Client: The target is a DUF2267 domain-containing protein from Arcobacter arenosus: MPVPPEYRVAQQVFESFMKDAAIECNVQTTHMVYNIVVGVFHTFRRRLAFKEAIEFAYVLPPLILALFIAEWDVEEKQVPFKDREEMTKEVKSVRHEHNFSPDTAIINVATALRKHVNIRDFDNYLSKLSKEAQDYWNTK

My starting binder is an antibody Fv: VH: EVQLVESGGGLVQPGGSLRLSCAASGFSLDDYAIHWVRKAPGKGLEWVARIFADGGTTRYADSVKGRFTISADTSKNTAYLQMNSLRAEDTAVYYCSRDMDIGSAALAYWGQGTLVTVSS VL: DIQMTQSPSSLSASVGDRVTITCRASQDINYFLAWYQEKPGKAPKLLIYSADDLQSGVPSRFSGSRSGTDFTLTISSLQPEDFATYYCQQLKSYPYTFGQGTKVEIK

A model of the two together, with the target as the first chain:
């Protein structure tokens, strides 16, 4: 039985996303960008209700979805969106001693992510979320 | 230990200016937003302004926008509130405050306040 | 701007009484609400954050709750040191507005 196409290419899509994120963040390896991507994803996830976070994850490719939901304390309370510079400090705090996040990390990861999602599905789901949630992923 | 110490309050005539200082210790201003909150006589608490020194982003209440300027000198670990065109309704005790944790919003740390009196 | 309507503006109570103070937000603020205690000549003190989480060092007689946009601070058995003014503050979005305050006085 053939595996559905999105699962057959899941590793390739994940690696390509990580490579694009590394280029955007101006770091040399996907290992270096891993903590940056985790920081950007989990900073956003903390701002969503549990149902919202799961539904957002559904618009991501399979292994990117897995990274978004990894290491999740589902009992954590939501925190409010803050200005981007404050949330970038939160992104930088993820594994602080191994995190090489630029000040532009959120935009950089968003730019890479948008190359690897169905953009209509992604933007359609974001439109159901708060303006602050939409602004988080805005690259313009 | 986190500490915030306000200074620079005093008596000033309407239309005058004052600069308040908030000296921080036990943490770096690079990492946290600093807020100014005031309490006028016979009134409640009012949020006034906030700065996040890393990146220089500021926010103001409408009641002070255009008259007050919040700033920070991270080399001195000190925030400032420049108050211009002062009015009688700006008479208050002014507190500086910091958020609880990175990512959290509650104002967990407060200075003792400095009194500003705007009177003829 | 999000407005916080706090009630009552004042109340009188005796030591040992159960005291309830309410705050209503003009729009949804999720759990992003804090409660503060203020005494004359002293800085405000954080009691409750995230609507119902007790700040470290705050006695367990203080509790918070949320029902939609209605928030409640409860003091289960009022103590002499609890006579103060209490404020709620929304923390969803700037400006971080406060309620008008509730003064708790001795009966």
């Amino acid at each position: 039985m053939p595996v559905p196409p999105e699962y057959r290419v899941a590793q390739q899509v994940f690696e390509s996303f990580m490579k694009d994120a590394a280029i955007e963040c101006n770091v040399q390896t996907t290992h270096m960008v891993y903590n940056i991507v985790v920081g950007v994803f989990h900073t956003f996830r903390r701002r969503l209700a549990f149902k919202e976070a799961i539904e957002f994850a559904y618009v991501l490719p399979p292994l990117i979805l897995a990274l978004f939901i990894a290491e999740w304390d589902v009992e954590e309370k939501q925190v409010p969106f803050k200005d981007r510079e404050e949330m970038t400090k939160e992104v930088k705090s993820v594994r602080h001693e191994h995190n090489f996040s630029p000040d532009t990390a959120i935009i950089n990861v968003a730019t890479a992510l948008r190359k690897h999602v169905n953009i209509r599905d992604f933007d359609n789901y974001l439109s159901k979320l708060s303006k602050e949630a939409q602004d988080y992923w805005n690259t313009k | 230990e986190v500490q915030l110490v306000e200074s620079g309050g005093g008596l000033v005539q309407p239309g005058g200016s004052l600069r308040l200082s908030c000296a921080a210790s036990g943490f770096s201003l690079d990492d946290y937003a600093i807020h100014w909150v005031r309490k006028a006589p016979g009134k409640g608490l009012e949020w006034v302004a906030r700065i996040f020194a890393d990146g220089g982003t500021t926010r103001y209440a409408d009641s002070v926008k255009g008259r007050f300027t919040i700033s920070a000198d991270t080399s001195k670990n000190t925030a400032y509130l420049q108050m211009n065109s002062l009015r009688a309704e700006d008479t208050a005790v002014y507190y500086c405050s910091r958020d609880m944790d990175i990512g959290s919003a509650a104002l967990a740390y407060w200075g003792q306040g400095t009194l500003v009196t705007v009177s003829s | 701007d999000i407005q916080m309507t706090q009630s009552p503006s004042s109340l009188s109570a005796s030591v040992g009484d159960r005291v309830t103070i309410t705050c209503r937000a003009s729009q949804d603020i999720n759990y992003f609400l804090a409660w503060y205690q203020e005494k004359p000549g002293k800085a405000p003190k954080l009691l409750i954050y995230s609507a119902d989480d007790l700040q470290s060092g705050v006695p367990s007689r203080f509790s918070g709750s949320r029902s939609g946009t209605d928030f409640t601070l409860t003091i289960s058995s009022l103590q002499p040191e609890d006579f103060a003014t209490y404020y709620c503050q929304q923390l969803k979005s700037y400006p971080y507005t406060f309620g008008q305050g509730t003064k708790v006085e001795i009966k």

Which site are we discussing?

Consultant: On the target, it comprises Arg46, Arg47, Glu85, Glu86, Lys89, Glu90 and Ser93 in helices, and Lys77, Gln78, Val79, Pro80, Lys82, Asp83 and Asp103 in loops. Antibody residues carry H: or L: for the heavy or light chain, numbered sequentially along each; residues without a prefix are the target's. All structures and binding outcomes here are computed, not measured. The starting design, our current lead, has no reliably placed pose on the target.

Client: What does H:Thr57Tyr/H:Asp99Glu/L:Lys92Val do?

Consultant: It is predicted to weaken binding. The edits add an aromatic ring to CDR-H2, lengthen an acid in CDR-H3 and remove a positive charge from CDR-L3. Neither design docks convincingly, so contacts cannot explain the decline.

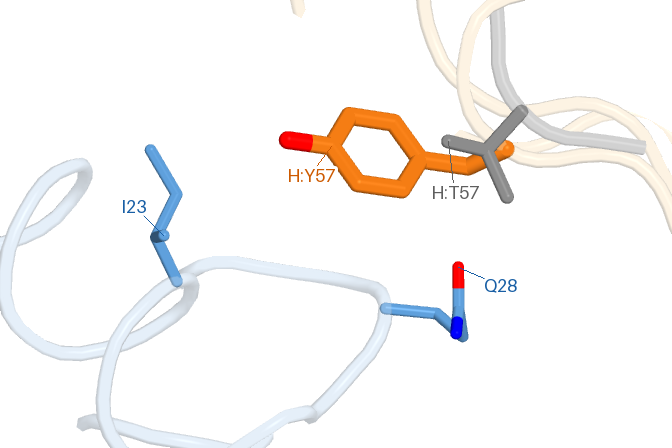
H:Thr57Tyr near target Ile23 and Gln28, with the old binder laid onto the new pose; the old side chain is gray, the new one orange and target residues blue. The close-ups each come from a single predicted structure, whose polar contacts are dashed; the text follows the consensus of the predictions, so the two can differ.

Client: And H:Ala33Gly/H:Asp54Thr/H:Gly103Asn?

Consultant: This variant is predicted to weaken binding. CDR-H1 gains flexibility, CDR-H2 loses an acid and CDR-H3 trades glycine for a polar amide. The pose stays uncertain, leaving the cause open.

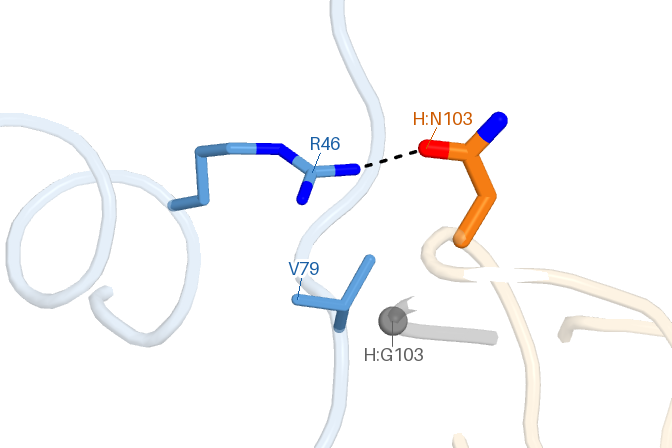
H:Gly103Asn near target Arg46 and Val79, with the old binder laid onto the new pose.

Client: What about H:Asp99Pro/L:Phe32Ile/L:Tyr94Trp?

Consultant: Together they are predicted to weaken binding. Proline constrains the CDR-H3 backbone, while CDR-L1 loses a ring and CDR-L3 gets a larger one. There is no dependable interface against which to judge them.

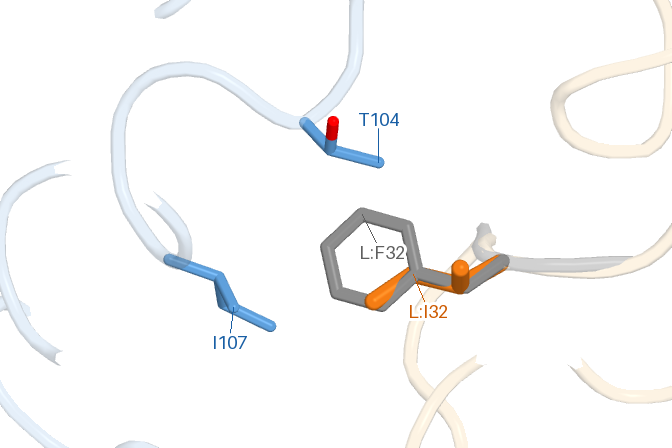
L:Phe32Ile near target Thr104 and Ile107, with the old binder laid onto the new pose.

Client: How does H:Phe52Tyr/H:Asp54Glu/H:Gly103Asp fare?

Consultant: It is predicted to weaken binding. Two conservative CDR-H2 edits accompany a new negative charge in CDR-H3. The antibody's placement remains unresolved, and I cannot separate their effects.

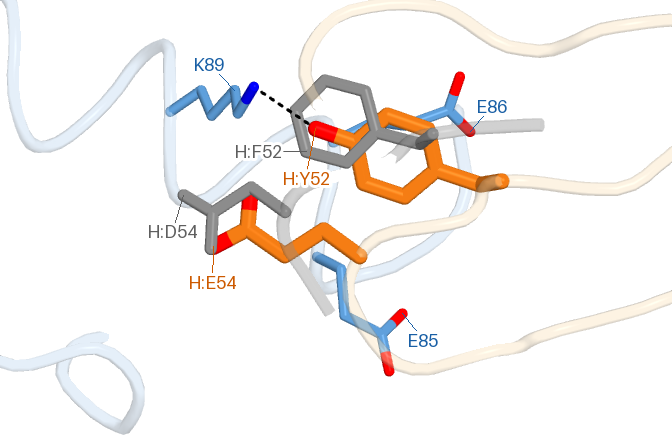
H:Phe52Tyr and H:Asp54Glu with target Glu85, Glu86 and Lys89.

Client: Suppose we take H:Thr57Tyr/L:Phe32Ala?

Consultant: The pair is predicted to weaken binding. It adds a ring to CDR-H2 and cuts a CDR-L1 ring back to a methyl group. Both positions have now changed in two unfavorable variants, but never alone or with trustworthy contacts.

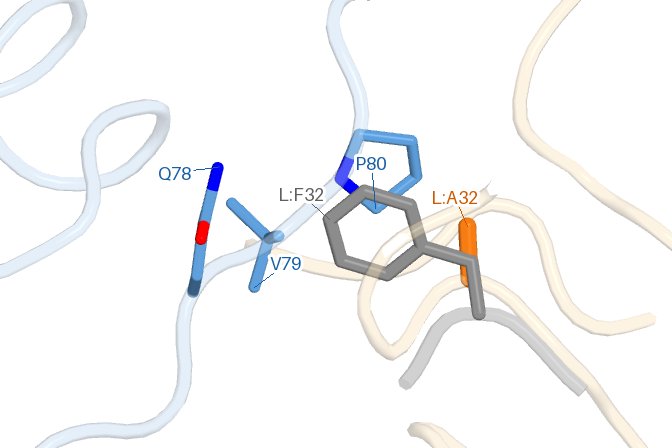
L:Phe32Ala with target Gln78, Val79 and Pro80.

Client: What happens with H:Asp99Tyr/H:Ala105Gln?

Consultant: That combination is predicted to weaken binding. Both edits enlarge CDR-H3 side chains, and one removes a charge. No settled pose shows why, and the starting design remains the current lead.

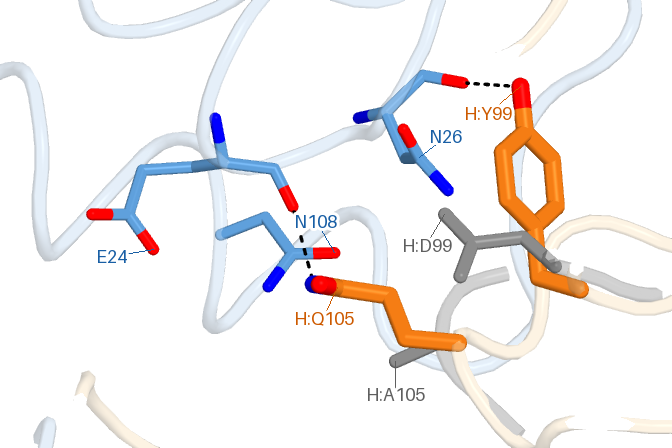
H:Ala105Gln and H:Asp99Tyr near target Glu24, Asn26 and Asn108, with the old binder laid onto the new pose.

Client: And H:Ser104His alone?

Consultant: It is predicted to strengthen binding, and becomes the current lead. With serine at this CDR-H3 position, the pose is undefined. With histidine it resolves: H:His104 rests against target Val79 and makes a backbone hydrogen bond to Lys82. The ring probably offers valine a packing surface that serine is too small to supply. As the only edit, it earns the credit.

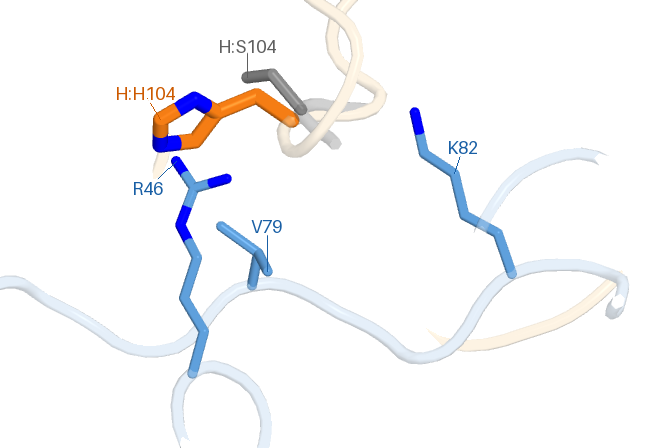
H:Ser104His with target Arg46, Val79 and Lys82.

Client: What does H:Ala108Gly do on that background?

Consultant: It is predicted to leave binding essentially unchanged. Neither residue at this CDR-H3 position keeps in contact with the target, so the methyl group seems dispensable. The current lead keeps alanine.

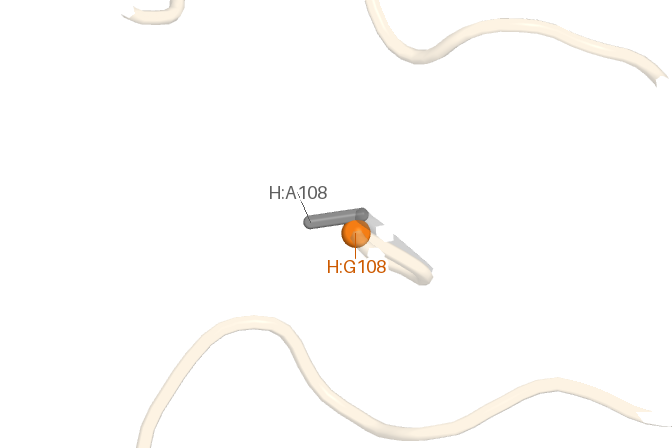
H:Ala108Gly, with no target residue close enough to draw.

Client: How about H:Ala105Asp/L:Asn30Leu/L:Phe32Leu?

Consultant: These are predicted to weaken binding greatly. In the current lead, CDR-L1 holds a target loop: L:Asn30 hydrogen-bonds to Gln78, and L:Phe32 lies against Gln78, Val79 and Pro80. H:Ala105 only grazes Pro80 and Lys82. The variant loses its defined pose. Leucine can supply neither the amide's hydrogen bonding nor the ring's flat face, which may explain it, although the new charge could also contribute.

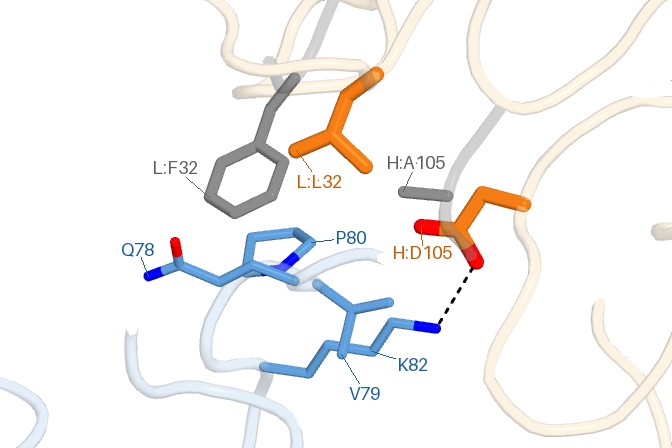
L:Phe32Leu and H:Ala105Asp with target Gln78, Val79, Pro80 and Lys82.

Client: What about H:Phe52Tyr/L:Leu91Met?

Consultant: Binding is predicted to weaken sharply. H:Phe52 in CDR-H2 sits against target Glu85, Glu86 and Lys89, while L:Leu91 in CDR-L3 just brushes Pro80. Afterwards the pose is no longer reliable. An added hydroxyl might fit poorly against that helix, but the methionine cannot be ruled out.

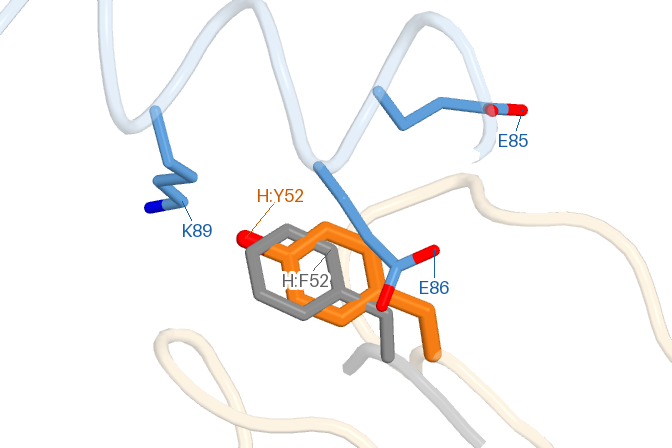
H:Phe52Tyr with target Glu85, Glu86 and Lys89.

Client: And H:Ile102His/H:Gly103Ala?

Consultant: This pair is predicted to strengthen binding greatly, and gives us a new current lead. In CDR-H3, H:His102 keeps isoleucine's backbone hydrogen bond to Lys82 and its packing against Lys89 and Glu90. H:Gly103 only skims Arg46, Arg47, Val79, Pro80, Lys82 and Glu90, whereas alanine settles against Val79. Elsewhere, H:Thr57 gains packing and a hydrogen bond with Asp83.

A polar ring may suit charged neighbors better than isoleucine does, and alanine may steady the loop while adding nonpolar contact. Neither edit is isolated, so they share the credit.

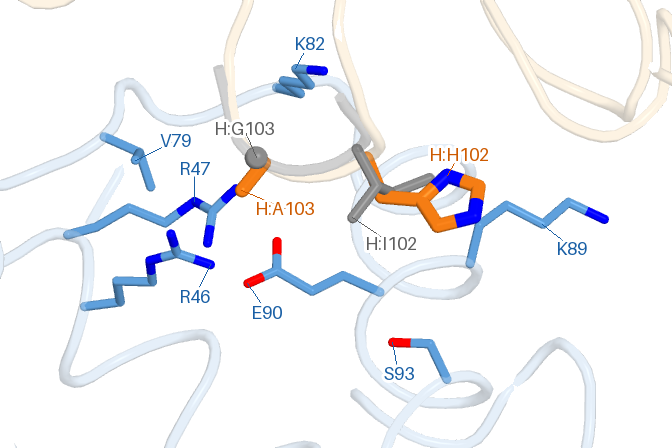
H:Ile102His and H:Gly103Ala with target Arg46, Arg47, Val79, Lys82, Lys89, Glu90 and Ser93.

Client: What comes of H:Asp30Asn?

Consultant: Predicted binding stays about the same. This CDR-H1 position makes a backbone hydrogen bond to Lys89 with either residue, which suggests its charge matters little. The current lead is unchanged.

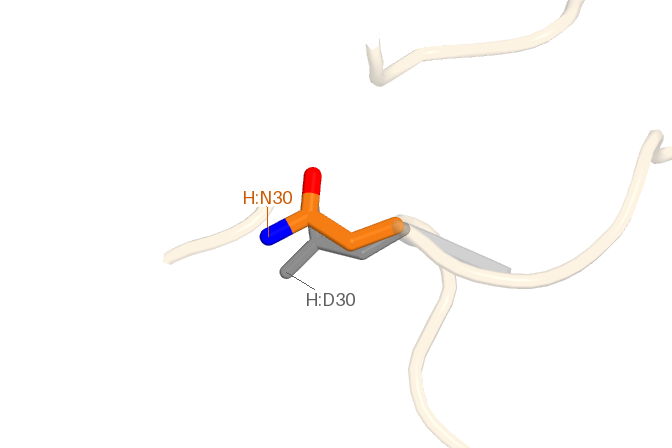
H:Asp30Asn, with no target residue close enough to draw.

Client: How does H:Ala103Leu/L:Ser50Asn/L:Leu91Tyr compare?

Consultant: It is predicted to weaken binding severely. Beforehand, H:Ala103 packs against Val79, L:Ser50 in CDR-L2 meets Lys77, and L:Leu91 lightly touches Pro80. All three side chains grow, and the pose becomes uncertain. Crowding along this target loop is plausible, though I cannot say at which position.

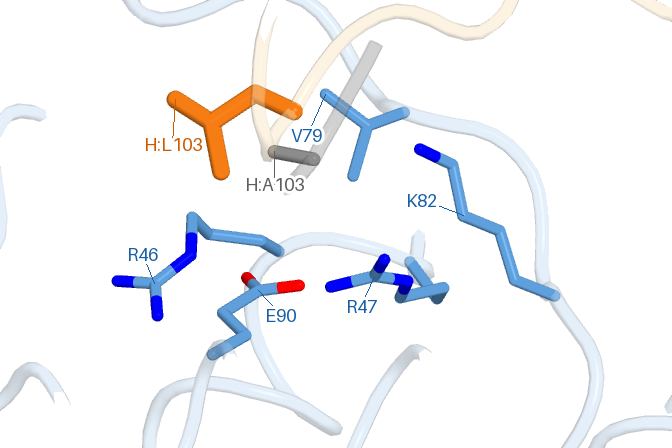
H:Ala103Leu with target Arg46, Arg47, Val79, Lys82 and Glu90.

Client: And H:Asp31Ile/L:Ser50Arg?

Consultant: These too are predicted to weaken binding greatly. H:Asp31 in CDR-H1 forms a salt bridge with Lys89, which isoleucine cannot do. Arginine brings bulk and positive charge to where serine meets Lys77. Either could account for the loss of a credible pose.

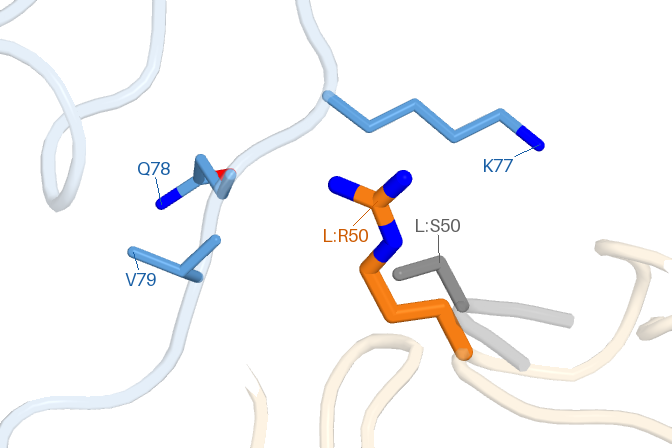
L:Ser50Arg with target Lys77, Gln78 and Val79.

Client: What about H:Asp30Asn/H:Ala108Gly/L:Lys92Ser?

Consultant: The combination is predicted to strengthen binding, and becomes the current lead. The contacts do not explain why: H:Asn30 keeps the backbone hydrogen bond to Lys89, and the other two positions make no lasting target contact before or after. Each heavy-chain edit is neutral alone, which hints at L:Lys92Ser or a joint effect, but the serine is never tested separately.

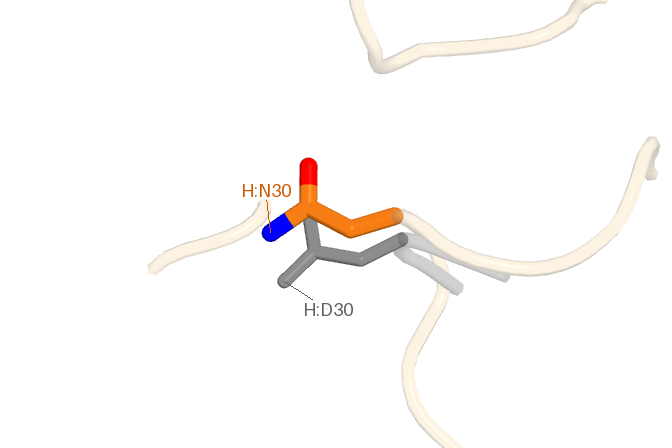
H:Asp30Asn, with no target residue close enough to draw.

Client: What does H:Phe52Pro/H:Asp99Gln do?

Consultant: It is predicted to weaken binding by a large margin. Proline removes the ring lying against Glu85, Glu86 and Lys89, and may distort CDR-H2. H:Asp99 forms a salt bridge with Lys82 while sitting near the like charge of Glu86; glutamine would relieve that repulsion but give up the bridge. The pose is lost, and either edit could be responsible.

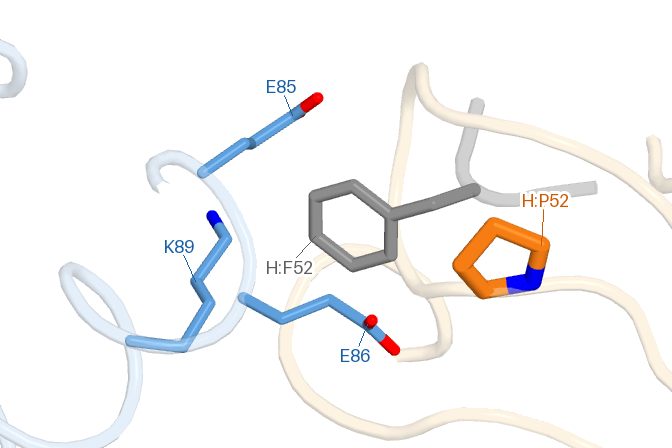
H:Phe52Pro with target Glu85, Glu86 and Lys89.

Client: Which design is best overall?

Consultant: The one carrying H:Asp30Asn/H:Ile102His/H:Gly103Ala/H:Ser104His/H:Ala108Gly/L:Lys92Ser. It is predicted to bind far more strongly than the start, with a confidently modelled interface.

Its sequence is: VH: EVQLVESGGGLVQPGGSLRLSCAASGFSLNDYAIHWVRKAPGKGLEWVARIFADGGTTRYADSVKGRFTISADTSKNTAYLQMNSLRAEDTAVYYCSRDMDHAHAALGYWGQGTLVTVSS VL: DIQMTQSPSSLSASVGDRVTITCRASQDINYFLAWYQEKPGKAPKLLIYSADDLQSGVPSRFSGSRSGTDFTLTISSLQPEDFATYYCQQLSSYPYTFGQGTKVEIK

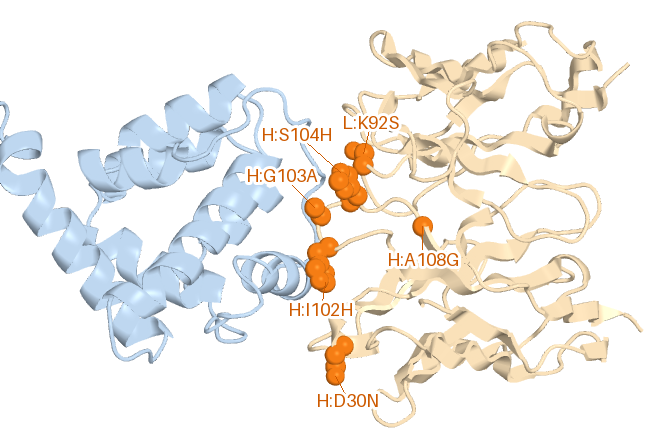
The whole final complex, with the target pale blue, the binder pale orange and side chains that differ from the start as orange spheres.

Client: So what does this target want from a binder?

Consultant: The predictions favor a CDR-H3 fitted closely around target Val79 and Lys82. That means histidine at H:104, the clearest single gain, along with histidine at H:102 and a small alanine at H:103. H:Asp101, H:His102 and H:His104 all make backbone hydrogen bonds with Lys82.

They also favor complementary charges around that center. Target Lys82 pairs with H:Asp99, Lys89 with H:Asp31 and H:Asp54, and Lys77 with L:Asp52 and L:Asp53. Target Asp83 pairs with H:Arg50 and H:Arg59, and Glu86 with H:Arg50. The match is imperfect, since H:Asp54 lies near target Asp103 and H:Asp99 near Glu86.

Aromatic rings provide packing: H:Phe52 against the helix, L:Phe32 along Gln78 to Pro80, and L:Tyr31 against Lys77. Small polar side chains add hydrogen bonds, L:Asn30 to Gln78 and H:Thr57 to Asp83.

The predictions argue against replacing either phenylalanine, removing the acids at H:31 and H:99, or enlarging H:103, H:105, L:50 and L:91. Those warnings all come from combined edits, so they are less certain for any single position.